# An antibody Fv against YwnA, one step at a time

The starting design is an antibody Fv that sits on a mostly helical surface of the HTH-type transcriptional regulator YwnA, with the heavy chain (HC) supplying most of the interface and the light chain (LC) one edge. All structures and binding changes described here are computational predictions, not experimental observations.

Target sequence: MRTDSKLSRMLHVLLHMARNNKTYTSDEIAQMLSTNPVVIRRTMAGLKKAGFIHSEKGPKGGWSLVEDLSKITLFDIYNAVGEPTIFAMGNERVNPDCAVERVVNAALDDAMNQAQTILLTQLKATTLADLALGFDQICTQESFK

Starting design: VH: QVQLQESGPGLVKPSETLSLTCTVSGFDVDRSRLHWVRQAPGKGLEWLGVIISGEFTFYNTPFTSRLTISVDTSKNQFSLKLSSVTAADTAVYYCARTDIFGEFHWGQGTLVTVSS VL: EIVLTQSPDFQSVTPKEKVTITCRASQSVSSYLHWYQQKPDQSPKLLIKHASILESGIPSRFSGSGSGTDFTLTINSLEAEDAATYYCQQSSSLPYTFGQGTKLEIK

Predicted structure:
Amino acid sequence: MRTDSKLSRMLHVLLHMARNNKTYTSDEIAQMLSTNPVVIRRTMAGLKKAGFIHSEKGPKGGWSLVEDLSKITLFDIYNAVGEPTIFAMGNERVNPDCAVERVVNAALDDAMNQAQTILLTQLKATTLADLALGFDQICTQESFK
Amino acid sequence: QVQLQESGPGLVKPSETLSLTCTVSGFDVDRSRLHWVRQAPGKGLEWLGVIISGEFTFYNTPFTSRLTISVDTSKNQFSLKLSSVTAADTAVYYCARTDIFGEFHWGQGTLVTVSS
Amino acid sequence: EIVLTQSPDFQSVTPKEKVTITCRASQSVSSYLHWYQQKPDQSPKLLIKHASILESGIPSRFSGSGSGTDFTLTINSLEAEDAATYYCQQSSSLPYTFGQGTKLEIK
């Protein structure tokens, strides 16, 4: 739950940055995400290192998106926020002592790894440009009708 | 702007392999969900399969043994191969990309006739 | 596999009248249902996405409603250019599926 919220909240912020075409400070982003600015600076530094955002130093500093959002996938953002485990099943072992439990755990681990691979492949198929376009279309239709 | 255009031979002999290419612009084939759909003359739309991120494929059940969908990232194209065709495979073939809700953005379609 | 059943299969309609086409799914598709218009020798054209969102450039006389299993496409004040075949499509699960189509003709 908290892991999914982190990815979802970051995407929310990035979509606002894209729509408003605005530089945001770490304090502004931290307020939007109900977290502290130190966590935000660390996460945004990761996104900057990957080439997805720009930064300005100093008291007027802040973060802004690069222009070509079609090259940034949801997978890229997933990586930048710390690659959280999507499924929390079958990965924790409490000292199994029998062959049956080892076989069952291996089968569950395999199923969860395949499911995670499919999910991550889906995240590679959606770009920030796709989300921004979809968001703008919905907001424009709702705002003017 | 998203554009898709099908190309390939309009006539294929029975038992041979139908091969089509979709040339795209406005998006990258390895960052998309890309589909093939067909429509036999006078009939409804039939979904054939999808390739996601150039990595994962899912084929509709009747086609799992005959269908291959693949990408060529260097040409920004994706393709369909359907082996062992019969007259029942005569149709207009569409390539398409799905947007965020899974709705299709369609190519123009190309008619393929399977005939001796 | 999710089966989509449209009603009616065919309808002959007088211009300016209201037209309603239904699509029923064999299991819930949430709001992942889309509507297309297809004229002879043309690609399908997206009208409505995600049950109720009007696609850009589509006349406001078209609207969509519903969620879960029952969906409706409505054309308020039919025009002659609306003579076409209409399809619903679900994107809730693979394989994606289409309804069988509804052909509208103008009297």

Numbering runs sequentially along each chain and follows no antibody scheme. HC Arg33 and HC Ser53 hydrogen-bond to the target's backbone around Ala125. HC Asp28, Glu55 and Arg97 form salt bridges with target Lys71, Lys124 and Asp130, respectively. The third HC loop rests on target Leu131 and Ile138, while the LC reaches target Gln137, Ile138 and Gln141.

## Step 1: tyrosine in place of HC Ser53

Tyrosine in place of HC Ser53 is predicted to be damaging. The serine, in CDR-H2, lies against target Lys124 and hydrogen-bonds to the backbone of Thr121 and Ala125. The variant cannot be placed reliably, but a ring probably needs more room than this close approach allows. Serine stays.

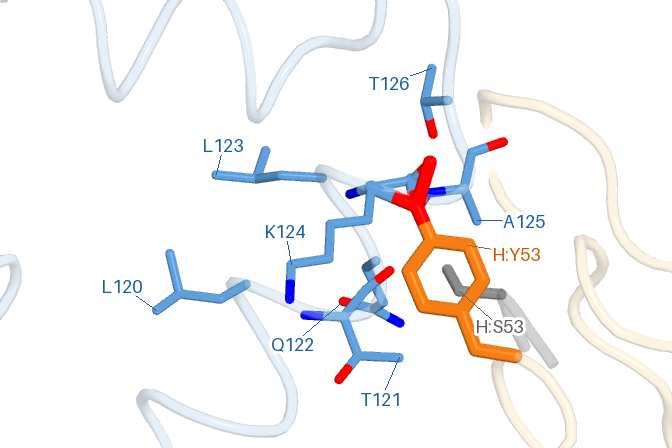
Tyrosine (orange) in place of HC Ser53 (gray), with target residues in blue, including Thr121, Lys124 and Ala125. The close-ups each come from a single predicted structure, whose polar contacts are dashed; the text goes by what most predictions agree on, which may be fewer bonds.

## Step 2: asparagine, tyrosine and threonine in place of HC Ile100, HC Phe101 and LC Ser52

Asparagine in place of HC Ile100, tyrosine in place of HC Phe101 and threonine in place of LC Ser52 are together predicted to be damaging, and are dropped. The isoleucine covers target Leu131 and the phenylalanine Ile138, while the serine has no lasting contact. Added polarity may suit this hydrophobic patch poorly, but the variant's structure is uncertain and no single substitution can be blamed.

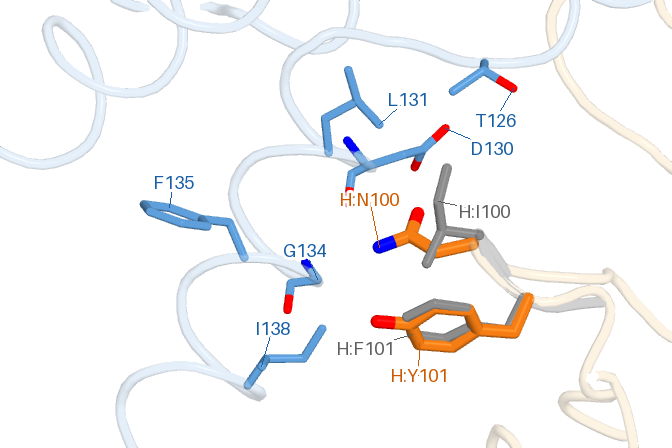
Asparagine and tyrosine in place of HC Ile100 and Phe101, overlaid on the earlier pose near target Leu131 and Ile138.

## Step 3: alanine in place of HC Ile52

Putting alanine in place of HC Ile52 is predicted to be damaging. The isoleucine leans on target Thr121 and Gln122. No dependable pose emerges for alanine, though a methyl group would plausibly fall short of that surface. The working design keeps isoleucine.

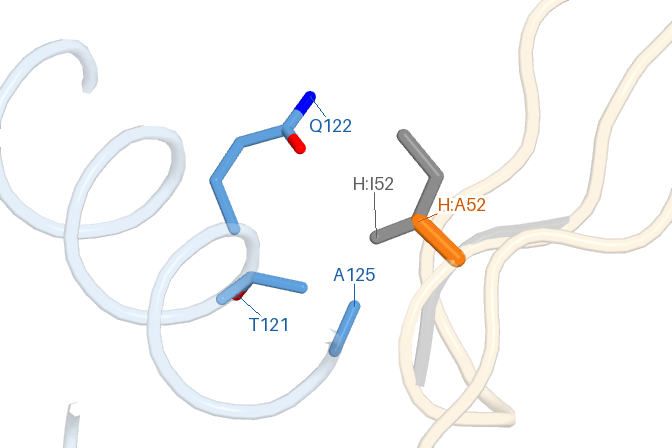
Alanine in place of HC Ile52, overlaid on the earlier pose beside target Thr121, Gln122 and Ala125.

## Step 4: tryptophan in place of HC Arg33

Tryptophan in place of HC Arg33 is predicted to be damaging, so arginine remains. From CDR-H1, it hydrogen-bonds to the backbone of target Gln122 and Ala125 and to the side chains of Gln122 and Thr126. Where the indole would sit is unresolved, but it is unlikely to reproduce a network built on the guanidinium group's fan of donors.

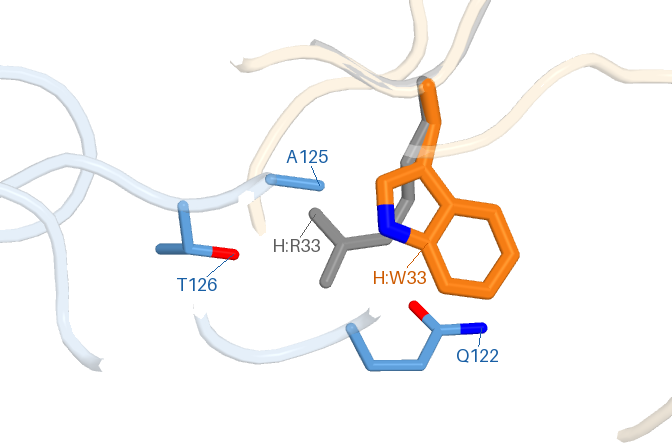
Tryptophan in place of HC Arg33, overlaid on the earlier pose with target Gln122, Ala125 and Thr126.

## Step 5: alanine in place of HC Ser53

Alanine in place of HC Ser53 is predicted to be advantageous and enters the working design. Serine's hydrogen bonds to the target backbone disappear, and the methyl group nestles against target Lys124 and Ala125. Burying a hydroxyl means stripping away its water, and perhaps those bonds do not repay the cost.

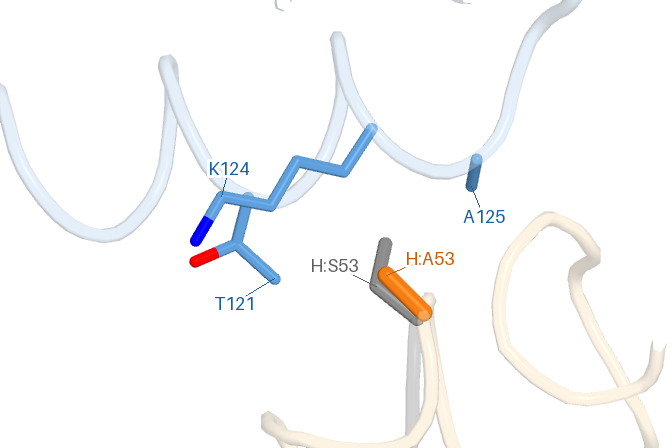
Alanine in place of HC Ser53, with target Thr121, Lys124 and Ala125.

## Step 6: valine in place of HC Ala53

With valine in place of HC Ala53, the change is predicted to be severely damaging. Alanine fits against target Lys124 and Ala125, whereas valine yields no trustworthy pose. Taken with tyrosine, this suggests a tight space that cannot accept even a small branched side chain. Alanine is retained.

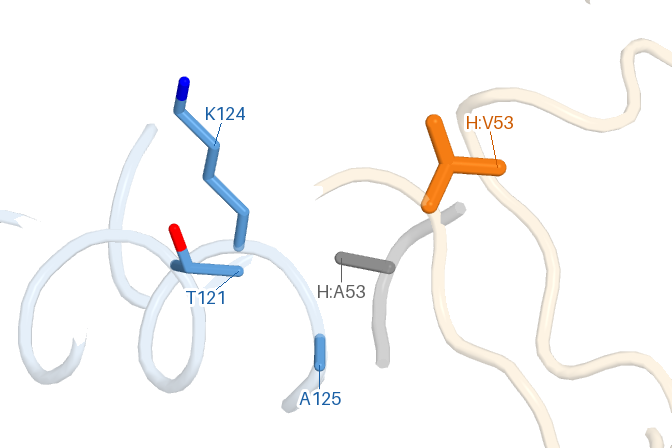
Valine in place of HC Ala53, beside target Thr121, Lys124 and Ala125.

## Step 7: glutamate in place of HC Arg97

Glutamate in place of HC Arg97 is predicted to be highly damaging and is discarded. The arginine, at the base of CDR-H3, pairs with target Asp130. The variant's placement is uncertain, but reversing the charge removes that salt bridge and probably sets acid against acid.

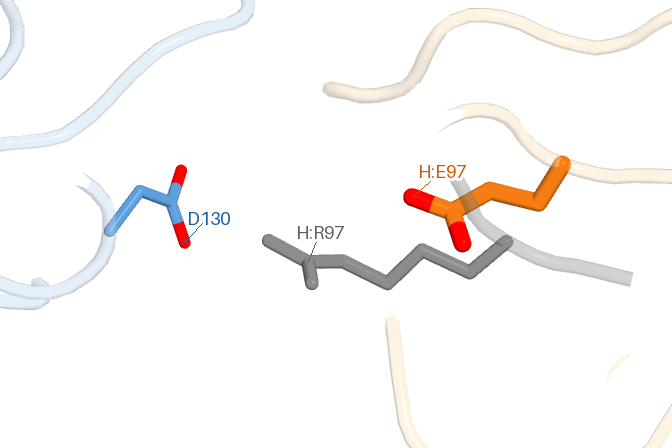
Glutamate in place of HC Arg97, with target Asp130.

## Step 8: lysine in place of HC Arg31

Lysine in place of HC Arg31 is predicted to be advantageous, and is carried forward. Both side chains lie across target Lys71, Thr73 and Thr127, but only arginine brings its positive charge close to Lys71. Less repulsion may help. LC Ile53 also regains contact with target Ile138, so the benefit need not be purely local.

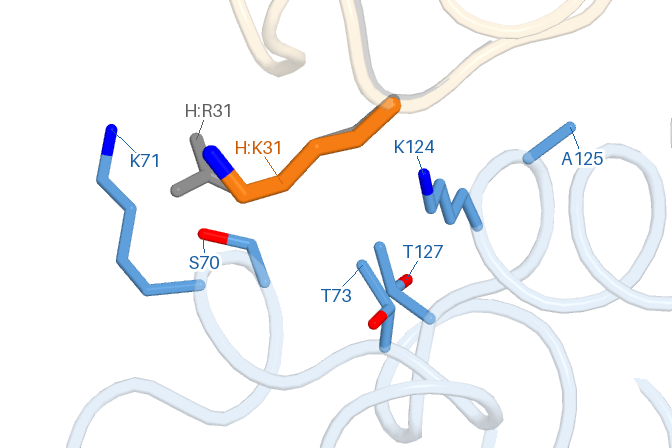
Lysine in place of HC Arg31, near target Lys71, Thr73 and Thr127.

## Step 9: histidine, threonine and proline in place of HC Lys31, HC Ile100 and LC Ser93

Combining histidine in place of HC Lys31, threonine in place of HC Ile100 and proline in place of LC Ser93 is predicted to be severely damaging. In the working design, the lysine rests on target Lys71, Thr73 and Thr127, the isoleucine meets Leu131, and the serine has no consistent partner. As in step 2, a polar residue facing target Leu131 is suspect, but there is no reliable pose and either other substitution could contribute. None is kept.

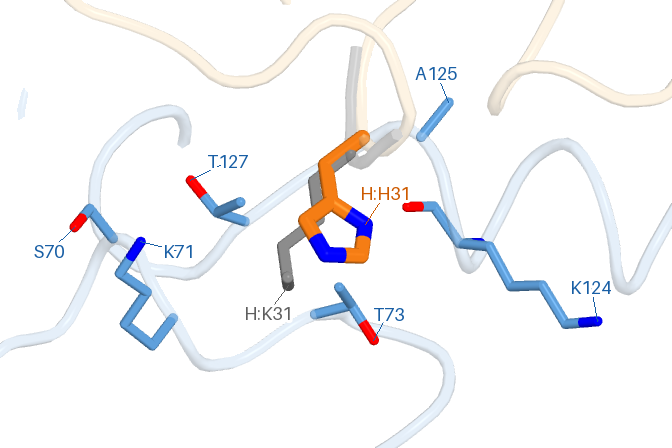
Histidine in place of HC Lys31, near target Lys71, Thr73 and Thr127.

## Step 10: glutamate in place of HC Arg97, alongside HC Lys31

Tried in the design that now carries HC Lys31, glutamate in place of HC Arg97 is again predicted to be highly damaging. Target Asp130 loses its salt-bridge partner and the complex has no well-defined pose, supporting the inference that this site needs a positive charge. Arginine stays.

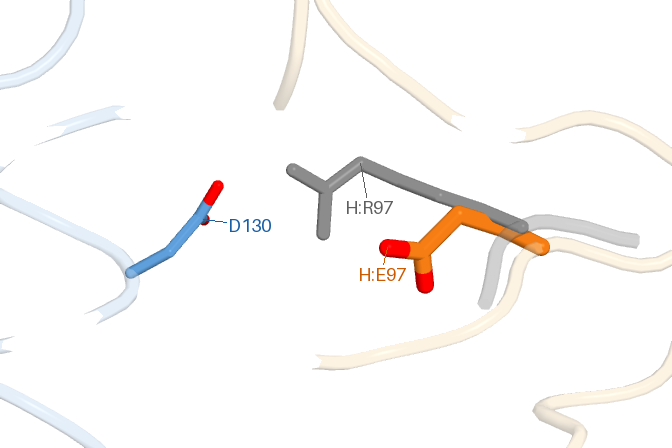
Glutamate in place of HC Arg97, shown with target Asp130.

## Step 11: leucine in place of HC Phe56

Leucine in place of HC Phe56 is predicted to be advantageous and joins the working design. By this stage the phenylalanine only grazes target Thr121, and leucine brushes both Ile118 and Thr121. Meanwhile HC Glu55 takes over from HC Ile52 against Thr121. The smaller side chain may let CDR-H2 settle differently, but such light contacts do not clearly explain the gain.

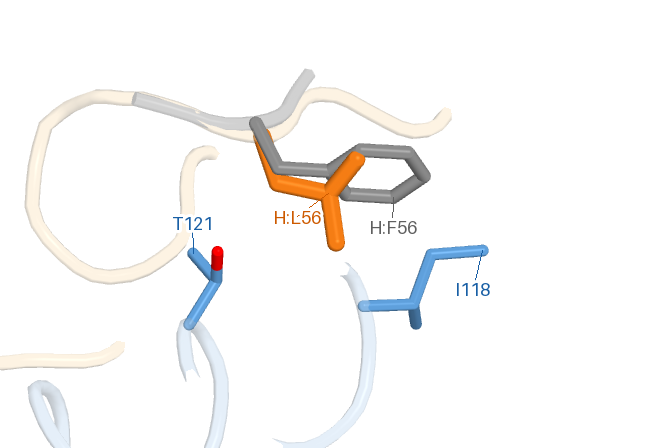
Leucine in place of HC Phe56, with target Ile118 and Thr121.

## Step 12: alanine, proline and aspartate in place of HC Glu103, LC Ser52 and LC Glu55

As a set, alanine in place of HC Glu103, proline in place of LC Ser52 and aspartate in place of LC Glu55 are predicted to be advantageous, and all are adopted. None of the old residues holds a steady contact, nor does the new alanine. The proline's backbone accepts a hydrogen bond from target Gln141, and the aspartate just reaches Gln137.

Contacts also change in CDR-H3. HC Ile100 gains packing against target Asp130 and Gly134, HC Phe101 meets Gly134, and the charge of HC Asp99 is no longer close to Asp130. A snugger fit with less repulsion is a reasonable reading, though no substitution can be credited alone.

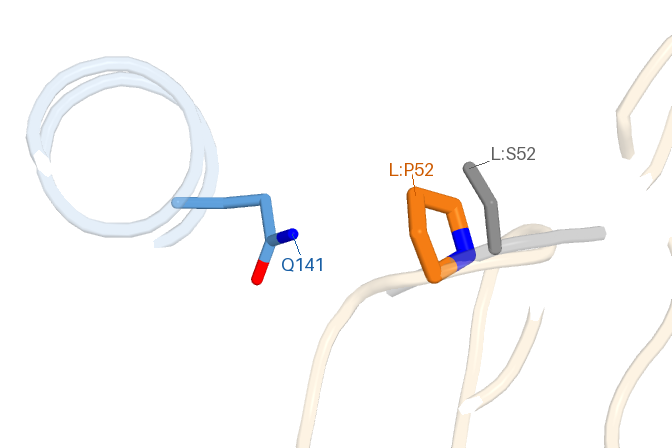
Proline in place of LC Ser52, with target Gln141.

## Step 13: arginine in place of HC Lys31

Arginine in place of HC Lys31 is predicted to be tolerated, with essentially no change. Packing against target Lys71, Thr73 and Thr127 persists, and the like charge beside Lys71 returns without evident penalty. Lysine's advantage in step 8 therefore seems to depend on the surrounding design, and repulsion alone cannot explain both results. Lysine remains.

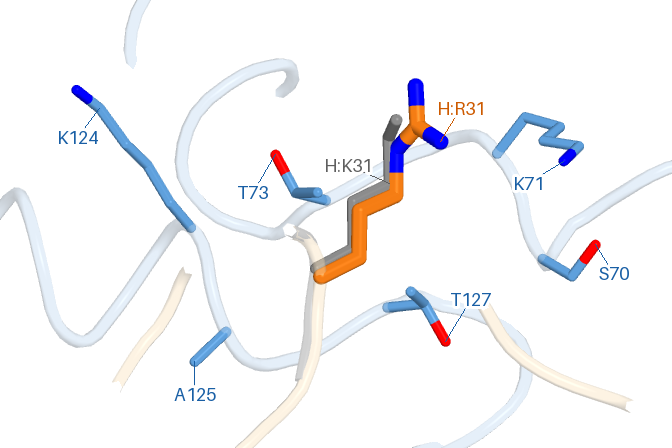
Arginine in place of HC Lys31, near target Lys71, Thr73 and Thr127.

## Step 14: glutamine in place of LC Leu54

Glutamine in place of LC Leu54 is predicted to be neutral, leaving the working design as it is. Either residue merely skims target Gln141, so side-chain chemistry probably matters little here.

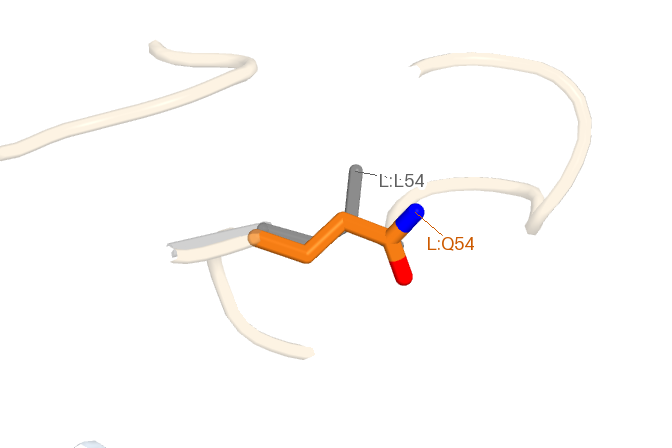
Glutamine in place of LC Leu54, with no target residue near enough to draw.

## The final design and what YwnA favors

The best design is that of step 12, predicted to bind far better than the start. It carries HC Lys31, Ala53, Leu56 and Ala103, together with LC Pro52 and Asp55. Its interface is modelled with moderate confidence.

Final design: VH: QVQLQESGPGLVKPSETLSLTCTVSGFDVDKSRLHWVRQAPGKGLEWLGVIIAGELTFYNTPFTSRLTISVDTSKNQFSLKLSSVTAADTAVYYCARTDIFGAFHWGQGTLVTVSS VL: EIVLTQSPDFQSVTPKEKVTITCRASQSVSSYLHWYQQKPDQSPKLLIKHAPILDSGIPSRFSGSGSGTDFTLTINSLEAEDAATYYCQQSSSLPYTFGQGTKLEIK

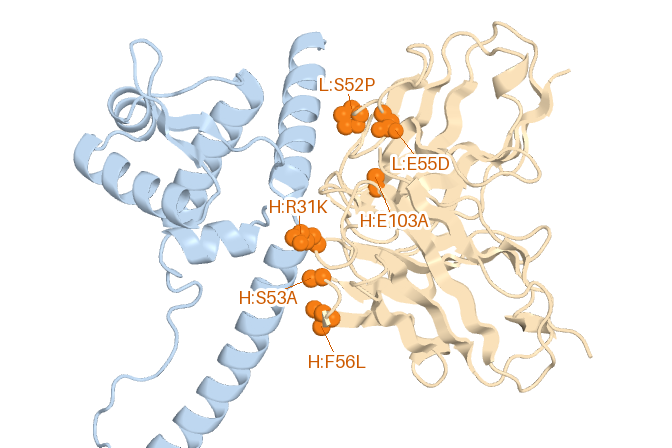
The whole final complex, with the target pale blue, the binder pale orange and side chains that differ from the start as orange spheres.

The predictions favor arginine at HC 33 for hydrogen bonds around target Gln122 to Thr126, and arginine at HC 97 opposite Asp130. They prefer tiny alanine at HC 53, a fuller hydrophobic side chain at HC 52, and leucine over phenylalanine at HC 56. At HC 31, lysine matches or betters arginine.

Hydrophobic residues at HC 100 and 101 appear to suit target Leu131, Gly134 and Ile138, although that evidence comes from combined substitutions, as does the support for LC Pro52. HC Asp28 and Glu55 still pair with target lysines, and LC Lys49 with Gln137, but their importance is untested.

The predictions argue against bulk or branching at HC 53, trimming HC 52, a large aromatic at HC 33, an acid at HC 97 facing target Asp130 and, more tentatively, polar residues over target Leu131.